# Fitting a minibinder to the strands of a cupin domain

How does a small helical protein grip a surface where greasy side chains lie among charged ones and exposed backbone? It has to cover the nonpolar groups while offering partners to the polar groups it cuts off from water. That is the problem posed by this site on a cupin domain-containing protein from Leptotrichiaceae.

The target sequence, which may be one domain of the protein: MNNEVIEELFNSNDMRVERIFSNGSDTDWFVQNANEFVYILEGNAILEYEDTEKFLIKGDFEYIPKQVRHRVKATSQNCTWLCVFKKD

The starting minibinder, 92 residues long: QRPITLEEMVDAILFIYKDAKKEGSDTASPSLIKSFAEKMKDVDLDEFSKFLDFIKSNPDKINKNIAVSLTKEVAKLNPKLKDLFEKYVLLQ

Predicted structure:
Amino acid sequence: MNNEVIEELFNSNDMRVERIFSNGSDTDWFVQNANEFVYILEGNAILEYEDTEKFLIKGDFEYIPKQVRHRVKATSQNCTWLCVFKKD
Amino acid sequence: QRPITLEEMVDAILFIYKDAKKEGSDTASPSLIKSFAEKMKDVDLDEFSKFLDFIKSNPDKINKNIAVSLTKEVAKLNPKLKDLFEKYVLLQ
């Protein structure tokens, strides 16, 4: 069950900034038409690409280019993200 | 990039172990282990020694296969840690 809480911090024509609170759930696979920069504010997460998994802890960041298929495989309780989405 | 702390290493290894158990496995994927090991590249040796003490003291919480896999990856990144890992892992 996906219980993410999404807080939009900024939105313009080509950029969106969100703070996301994840509480231990996984996500479906995503493909999106925006480049994404994610930063872990608190907690742990496993980010899954088609062939690899990335472990993220507080202070880690990851750049996810547009059209790259990915999902959140797992998070700790109280995992908080800062996400920046940027369209070309 | 700041060095990973003892608390962060402990939280991380327990989280990774929990994820592996959820999938019915006693191992973690090579890419996941490598990703975790990369966070230890500049770890303080005293913090790392305490992390190894935690692993040794908690065999029911940490699978030996995950610890061995992590040892191999960390040794590639920071040779100073290799002897510590081998001592703790082999002596368990």

Every structure and binding outcome here is a computed prediction, with nothing measured at the bench.

In the starting model, the binder lays two helices across the target's strands. From helix 1, Phe15 spreads over a patch that includes target Ile46 and Phe55, while Asp19 and Glu23 form salt bridges with target Lys73. Helix 2 follows the target from Thr52 to Asp60. Each mutant is made from, and compared with, the running best, which is initially the starting design.

## p.Asp11Ala

Does binding survive p.Asp11Ala intact? No, it is predicted to weaken. Binder Asp11, in helix 1, only grazes target Asn44, and alanine does the same. The lost negative charge may matter, but the contacts do not explain the decline.

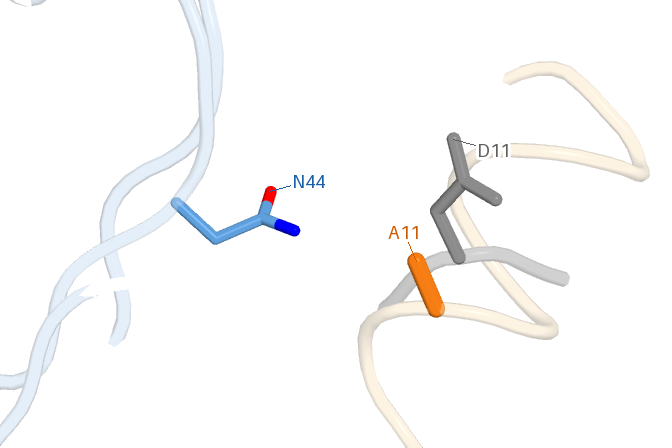
Close-up of p.Asp11Ala beside target Asn44, with the old side chain gray, the new one orange and the target blue. The close-ups each come from a single predicted structure, whose polar contacts are dashed; the description keeps to bonds found in a majority of the models.

## p.Ser35Trp

Might the p.Ser35Trp mutant be expected to bind more poorly? Yes, far poorer binding is expected. Binder Ser35, in helix 2, rests against target Lys54 and Phe55 and hydrogen-bonds to the Phe55 backbone. With tryptophan, the binder cannot be placed reliably, probably because an indole is too bulky for so close an approach.

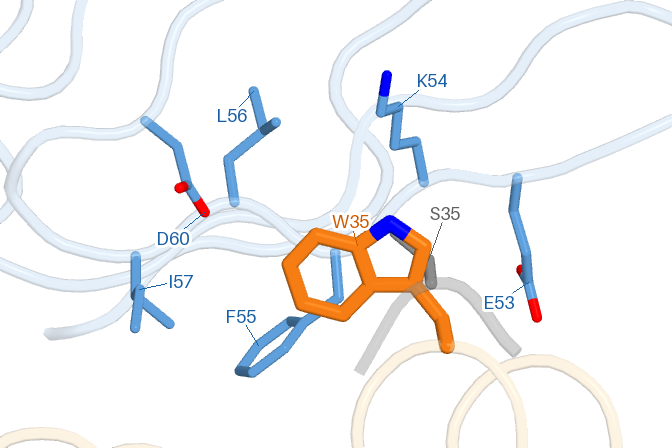
The p.Ser35Trp replacement with target Glu53 through Ile57 and Asp60.

## p.Asp11Lys

How does p.Asp11Lys affect recognition of the target? Predicted recognition suffers badly. Aspartate's light touch on target Asn44 gives way to a complex with no dependable arrangement. Since reversing this helix 1 charge costs more than removing it, a preference for an acid is a reasonable inference, although no salt bridge accounts for it.

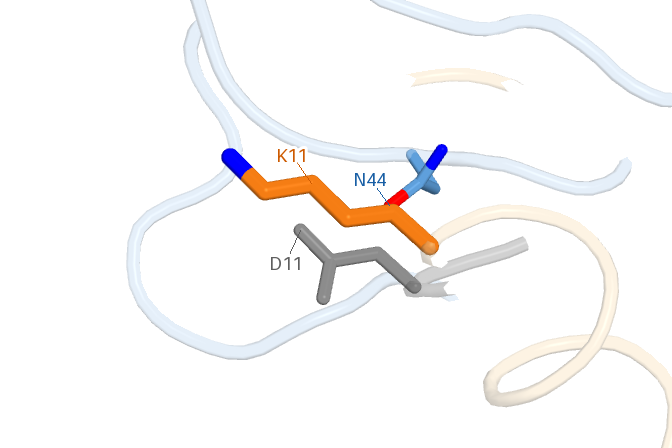
The p.Asp11Lys replacement near target Asn44.

## p.Asp19Met

Does binding come through p.Asp19Met unharmed? No, modelled binding weakens. Binder Asp19, in helix 1, lies against target Ile46 and pairs with Lys73. Methionine keeps the Ile46 contact and reaches target Ala74, but cannot form the salt bridge.

The binder also shifts. Its Ala12, Phe15 and Ile16 leave target Phe55, while its Asp11 and Phe36 engage target Asn44 and its Lys18 hydrogen-bonds to the target's Thr75 backbone. The charge pair therefore seems to help hold helix 1 in register.

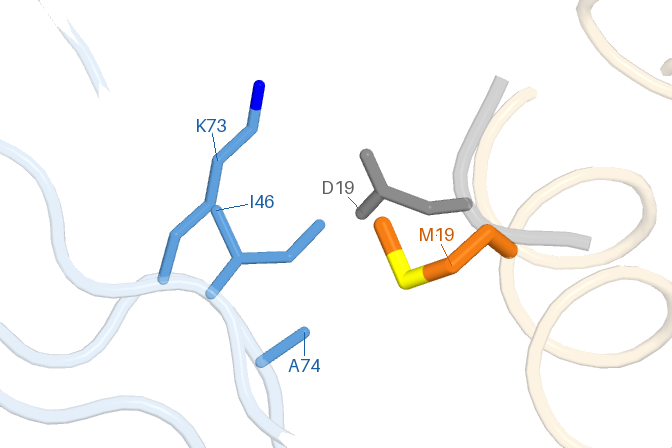
The p.Asp19Met replacement with target Ile46, Lys73 and Ala74.

## p.Ser29Asp

Should the p.Ser29Asp mutant bind less well? Yes, much weaker binding is predicted. Binder Ser29, in the loop before helix 2, hydrogen-bonds to target Glu53, whereas the mutant finds no convincing position. Aspartate is larger, lacks the hydroxyl donor and would face a like charge, any of which could contribute.

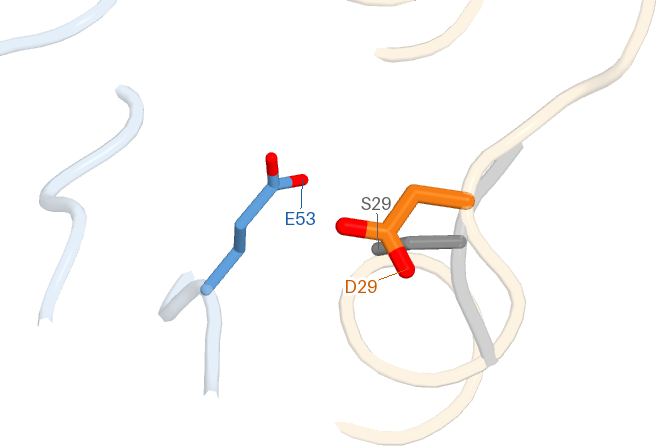
The p.Ser29Asp mutant laid onto the earlier design's pose, beside target Glu53.

## p.Leu32Tyr

What does p.Leu32Tyr do to recognition? It suffers severely in the prediction. Binder Leu32, in helix 2, nestles against target Ile46 and Phe55, and with tyrosine the docking becomes uncertain. A branched aliphatic side chain presumably fits this nonpolar pair in a way that a long, flat ring with a polar tip cannot.

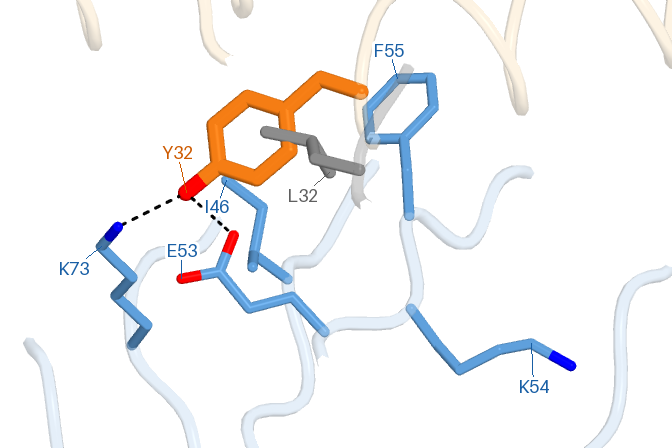
The p.Leu32Tyr replacement among target Ile46, Glu53, Lys54, Phe55 and Lys73.

## p.Ala12Val

Is binding preserved after p.Ala12Val? No, it is computed to weaken sharply. The methyl group of binder Ala12, in helix 1, sits against target Phe55, and the valine mutant has no trustworthy pose. Valine's extra bulk lies close to the backbone and may prop the helix away from the target.

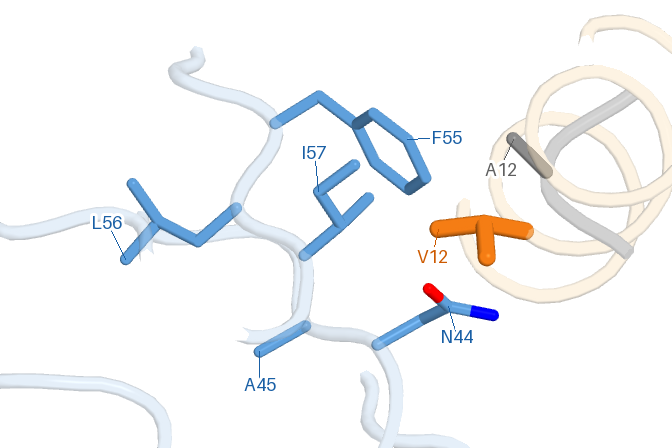
The p.Ala12Val mutant overlaid on the earlier pose, with target Asn44, Ala45 and Phe55 through Ile57.

## p.Ser29Asn

Might p.Ser29Asn be expected to reduce binding? Yes, a large reduction is expected, and no clear complex emerges. Asparagine is neutral and could in principle donate a hydrogen bond to target Glu53, as serine does. Charge repulsion alone thus cannot explain this loop position, and serine's short reach and geometry seem important.

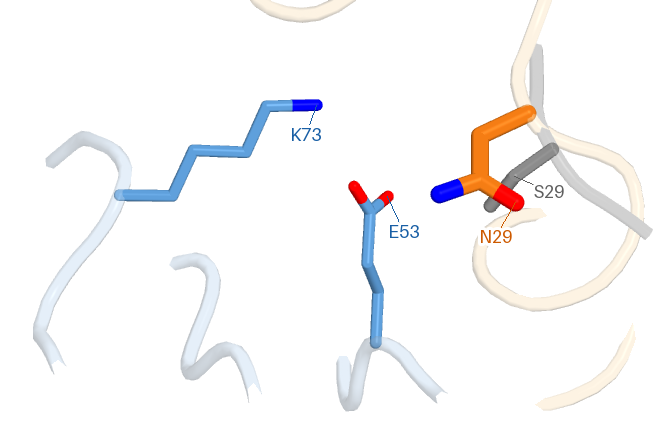
The p.Ser29Asn mutant overlaid on the earlier pose, with target Glu53 and Lys73.

## p.Ser35Phe

How does recognition respond to p.Ser35Phe? It is predicted to fall steeply, leaving the binder's placement unresolved. Like tryptophan, phenylalanine removes the hydroxyl and puts a ring where serine fits against target Lys54 and Phe55. Both results suggest too little room here between helix 2 and the strand.

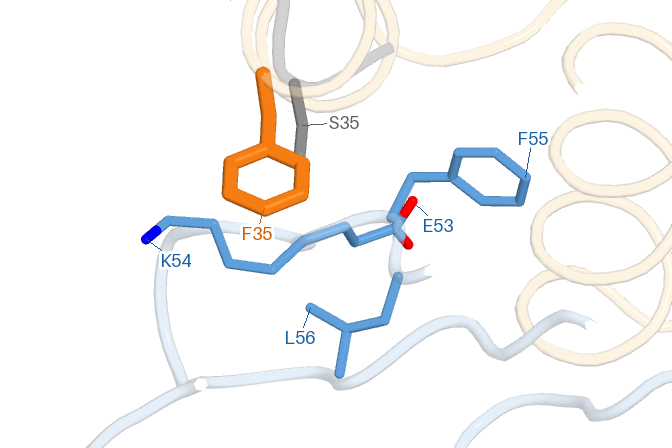
The p.Ser35Phe mutant overlaid on the earlier pose, with target Glu53 through Leu56.

## p.Gln1Lys

Does binding survive p.Gln1Lys intact? No, predicted binding weakens greatly, with no reliable pose. Binder Gln1, in the N-terminal loop, only brushes target Asp60. A lysine might seem a natural partner for that acid, so the contacts leave this result unexplained.

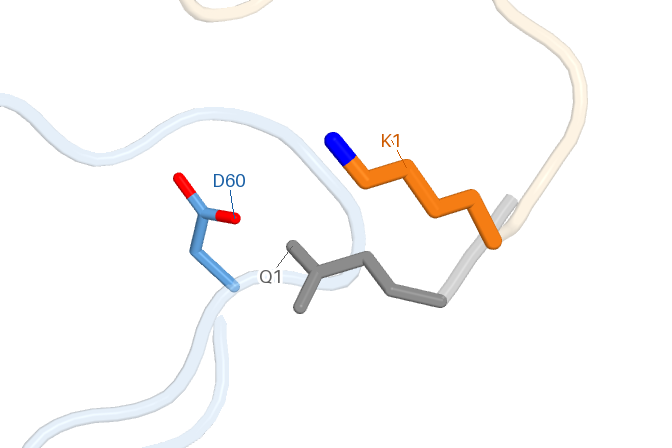
The p.Gln1Lys replacement near target Asp60.

## p.Ser29Tyr

Would the p.Ser29Tyr mutant be expected to bind more poorly? Yes, it is predicted to bind far more poorly, and its position on the target is uncertain. Tyrosine retains a hydroxyl but carries it much farther from the binder's loop. Together, the replacements here suggest that target Glu53 is best met by a small side chain with a donor close to the backbone.

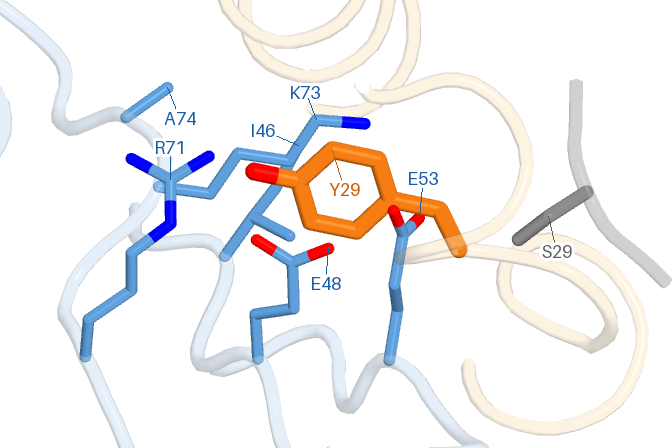
The p.Ser29Tyr mutant overlaid on the earlier pose, with target residues including Glu48, Glu53, Arg71 and Lys73.

## p.Arg2Thr

What is the effect of p.Arg2Thr on recognition? Modelled recognition suffers heavily. Binder Arg2, in the N-terminal loop, makes only glancing contact with target Lys58, yet the shorter, neutral threonine leaves no credible docking. So faint a contact hardly explains the loss. The starting design may simply be marginal enough for small changes to unsettle its prediction.

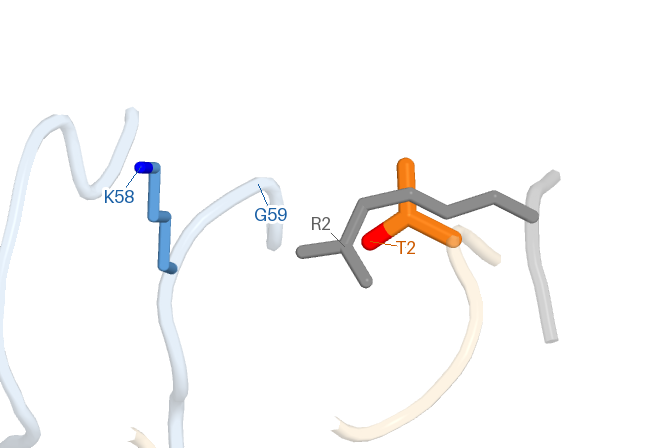
The p.Arg2Thr replacement near target Lys58 and Gly59.

## p.Tyr17Ser

Does binding come through p.Tyr17Ser unharmed? Yes, and it is predicted to improve, making this mutant the running best. Neither tyrosine nor serine at this helix 1 position keeps contact with the target. Elsewhere, binder Lys39 stops pressing against target Asp60 but retains their salt bridge. The contacts offer no reason for the gain, which may arise within the binder.

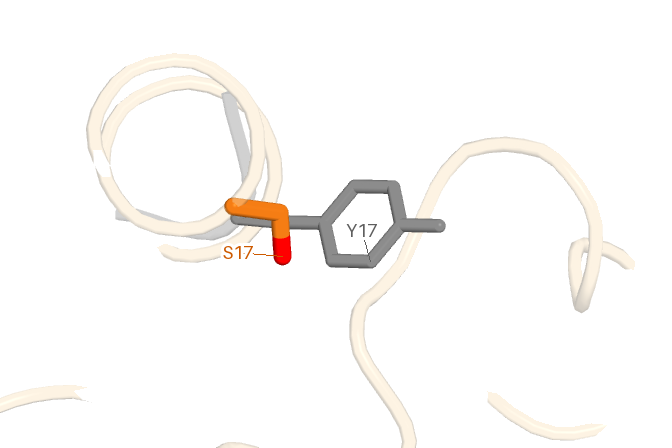
The p.Tyr17Ser replacement, with no target residue close enough to draw.

## p.Ile4Leu

Might adding p.Ile4Leu make binding poorer? No, predicted binding is about the same. Binder Ile4, in the N-terminal loop, leans on target Ile57, which leucine only skims. Loosening this nonpolar contact appears tolerable but brings no clear benefit, so the running best keeps isoleucine.

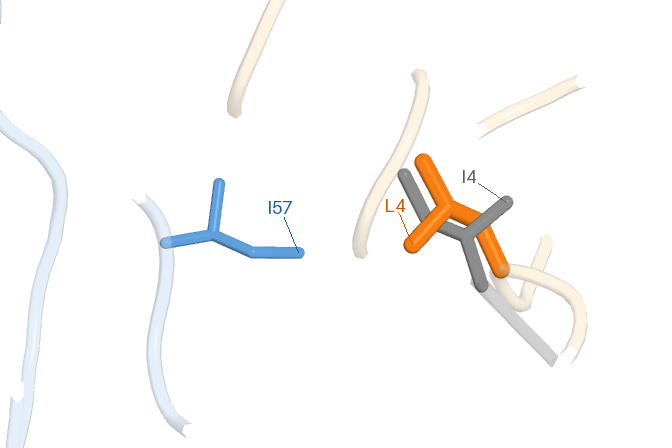
The p.Ile4Leu replacement beside target Ile57.

## p.Lys39Phe

How does p.Lys39Phe affect recognition? It is computed to deteriorate greatly. Binder Lys39, in helix 2, lies along target Phe55 and Ile57, hydrogen-bonds to the Phe55 backbone and forms a salt bridge with Asp60. Phenylalanine offers nonpolar surface but can make neither polar interaction with its side chain, a likely reason that the mutant has no settled placement.

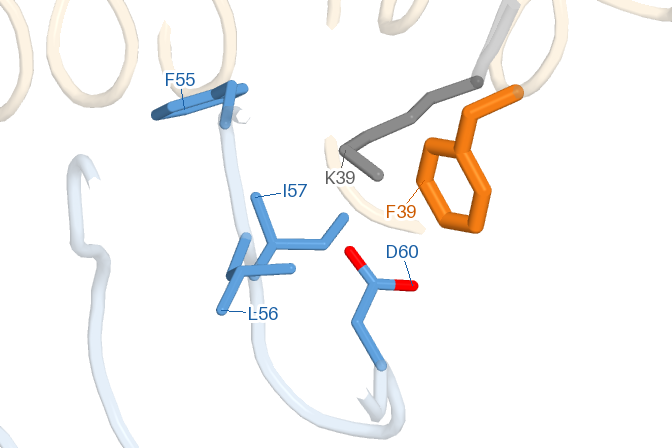
The p.Lys39Phe mutant overlaid on the earlier pose, with target Phe55, Leu56, Ile57 and Asp60.

## p.Ser35Asn

Is binding preserved after p.Ser35Asn? No, it is expected to weaken. Asparagine keeps serine's contacts with target Lys54 and Phe55, including the backbone hydrogen bond, but binder Gln1 loses a hydrogen bond that it makes to target Asp60 in the running best. Even modest extra bulk on this part of helix 2 may strain the fit, consistent with the larger penalties for aromatic rings.

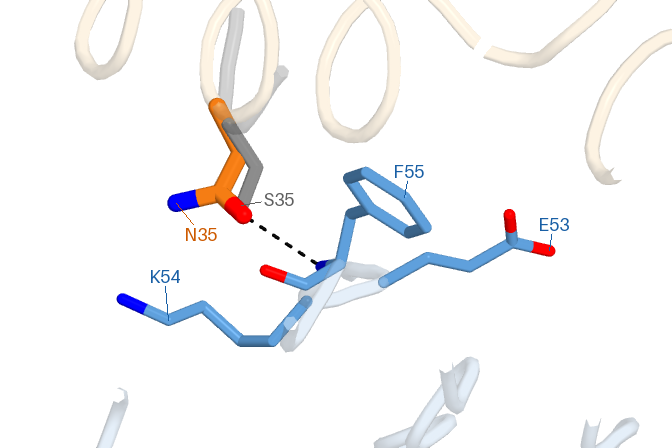
The p.Ser35Asn replacement with target Glu53, Lys54 and Phe55.

## p.Val10Gln

Should the p.Val10Gln mutant bind less well? No, it is predicted to bind better, and the replacement joins p.Tyr17Ser in the running best. Neither residue at this helix 1 position touches the target consistently, so direct contacts do not explain the improvement. Glutamine generally suits a helix better than β-branched valine does and may steady the binder's fold.

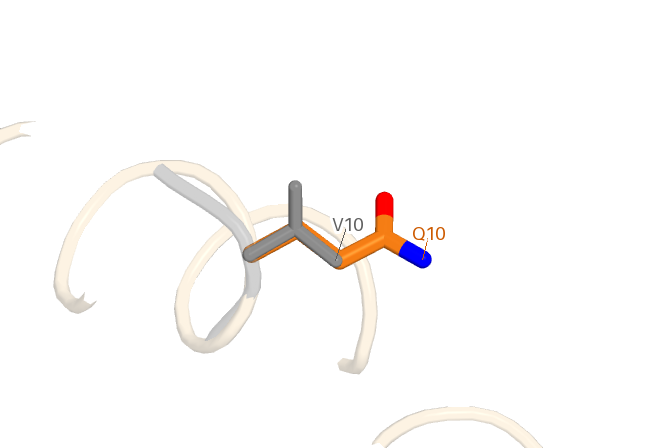
The p.Val10Gln replacement, with no target residue near enough to show.

## p.Leu32Met

What does p.Leu32Met do to recognition? Predicted recognition suffers greatly. In the running best, binder Leu32 meets target Ile46, Glu53 and Phe55. Methionine keeps the latter two but loses Ile46, and farther along helix 2, Ser35 loses its contact with target Lys54. Taken with the tyrosine result, this suggests that leucine's branched shape matters as well as its hydrophobicity.

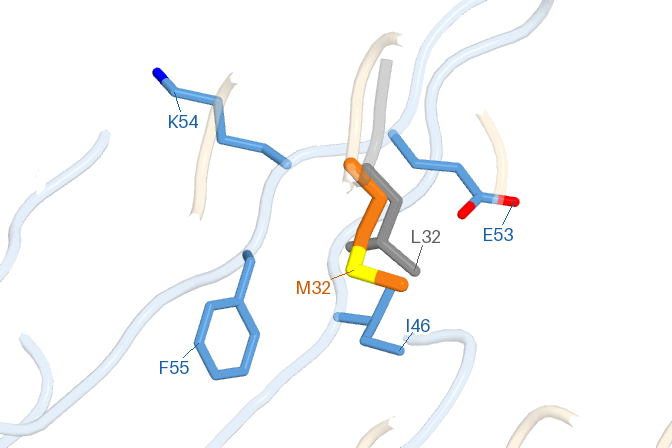
The p.Leu32Met replacement among target Ile46, Glu53, Lys54 and Phe55.

## p.Ala12Gly

Does binding survive p.Ala12Gly intact? Yes, and predicted binding improves, so the replacement is carried forward. Where alanine presses on target Phe55, glycine only lightly touches Phe55 and Asn44. Meanwhile, binder Glu8 gains contact with target Ile57, and the backbones of binder Leu32 and target Glu53 form a hydrogen bond.

Glycine usually costs a helix some stability, but removing the methyl group may let helix 1 and its neighbour settle more favorably on the target. That reading also fits the heavy penalty for valine.

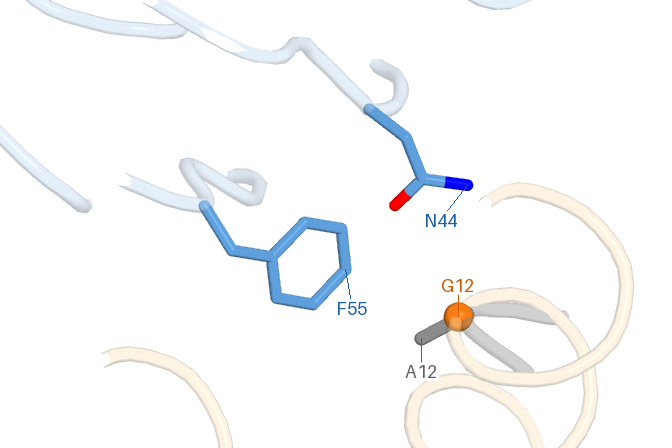
The p.Ala12Gly replacement with target Asn44 and Phe55.

## What this target wants from a binder

The best design overall is p.Val10Gln + p.Ala12Gly + p.Tyr17Ser. It is predicted to bind far better than the start, and its interface is modelled with confidence.

Its sequence: QRPITLEEMQDGILFISKDAKKEGSDTASPSLIKSFAEKMKDVDLDEFSKFLDFIKSNPDKINKNIAVSLTKEVAKLNPKLKDLFEKYVLLQ

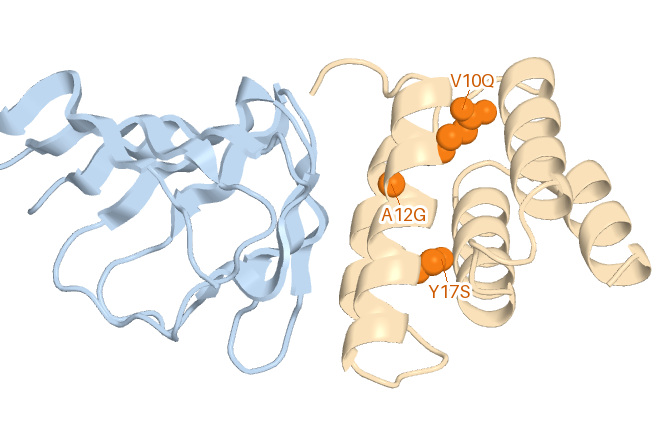
The final complex, with the target pale blue, the binder pale orange and the side chains changed by p.Val10Gln + p.Ala12Gly + p.Tyr17Ser as orange spheres.

The predictions favor a closely fitted nonpolar core over target Ile46 and Phe55, supplied by binder Phe15, Ile16, Leu32 and Phe36. Leucine is strongly preferred to tyrosine or methionine at position 32, while the case for the other three rests on modelled contacts alone. At the edge, binder position 4 accepts isoleucine or leucine beside target Ile57.

Around that core, they favor well-matched polar partners: binder Asp19 for target Lys73, Ser29 for target Glu53, and Lys39 for target Asp60. The target's exposed backbone is met by binder Ser31 and the Leu32 backbone at Glu53, and by binder Ser35 and Lys39 at Phe55. Small residues do best at the close approaches, with glycine at binder position 12 and serine at 35. Away from the interface, binder Gln10 and Ser17 are favored for reasons the contacts do not reveal.

The predictions discourage added bulk at binder positions 12, 29 and 35, and nonpolar substitutes for the charges at 19 and 39. They also favor keeping binder Gln1, Arg2 and Asp11, although that evidence comes only from the possibly fragile starting design.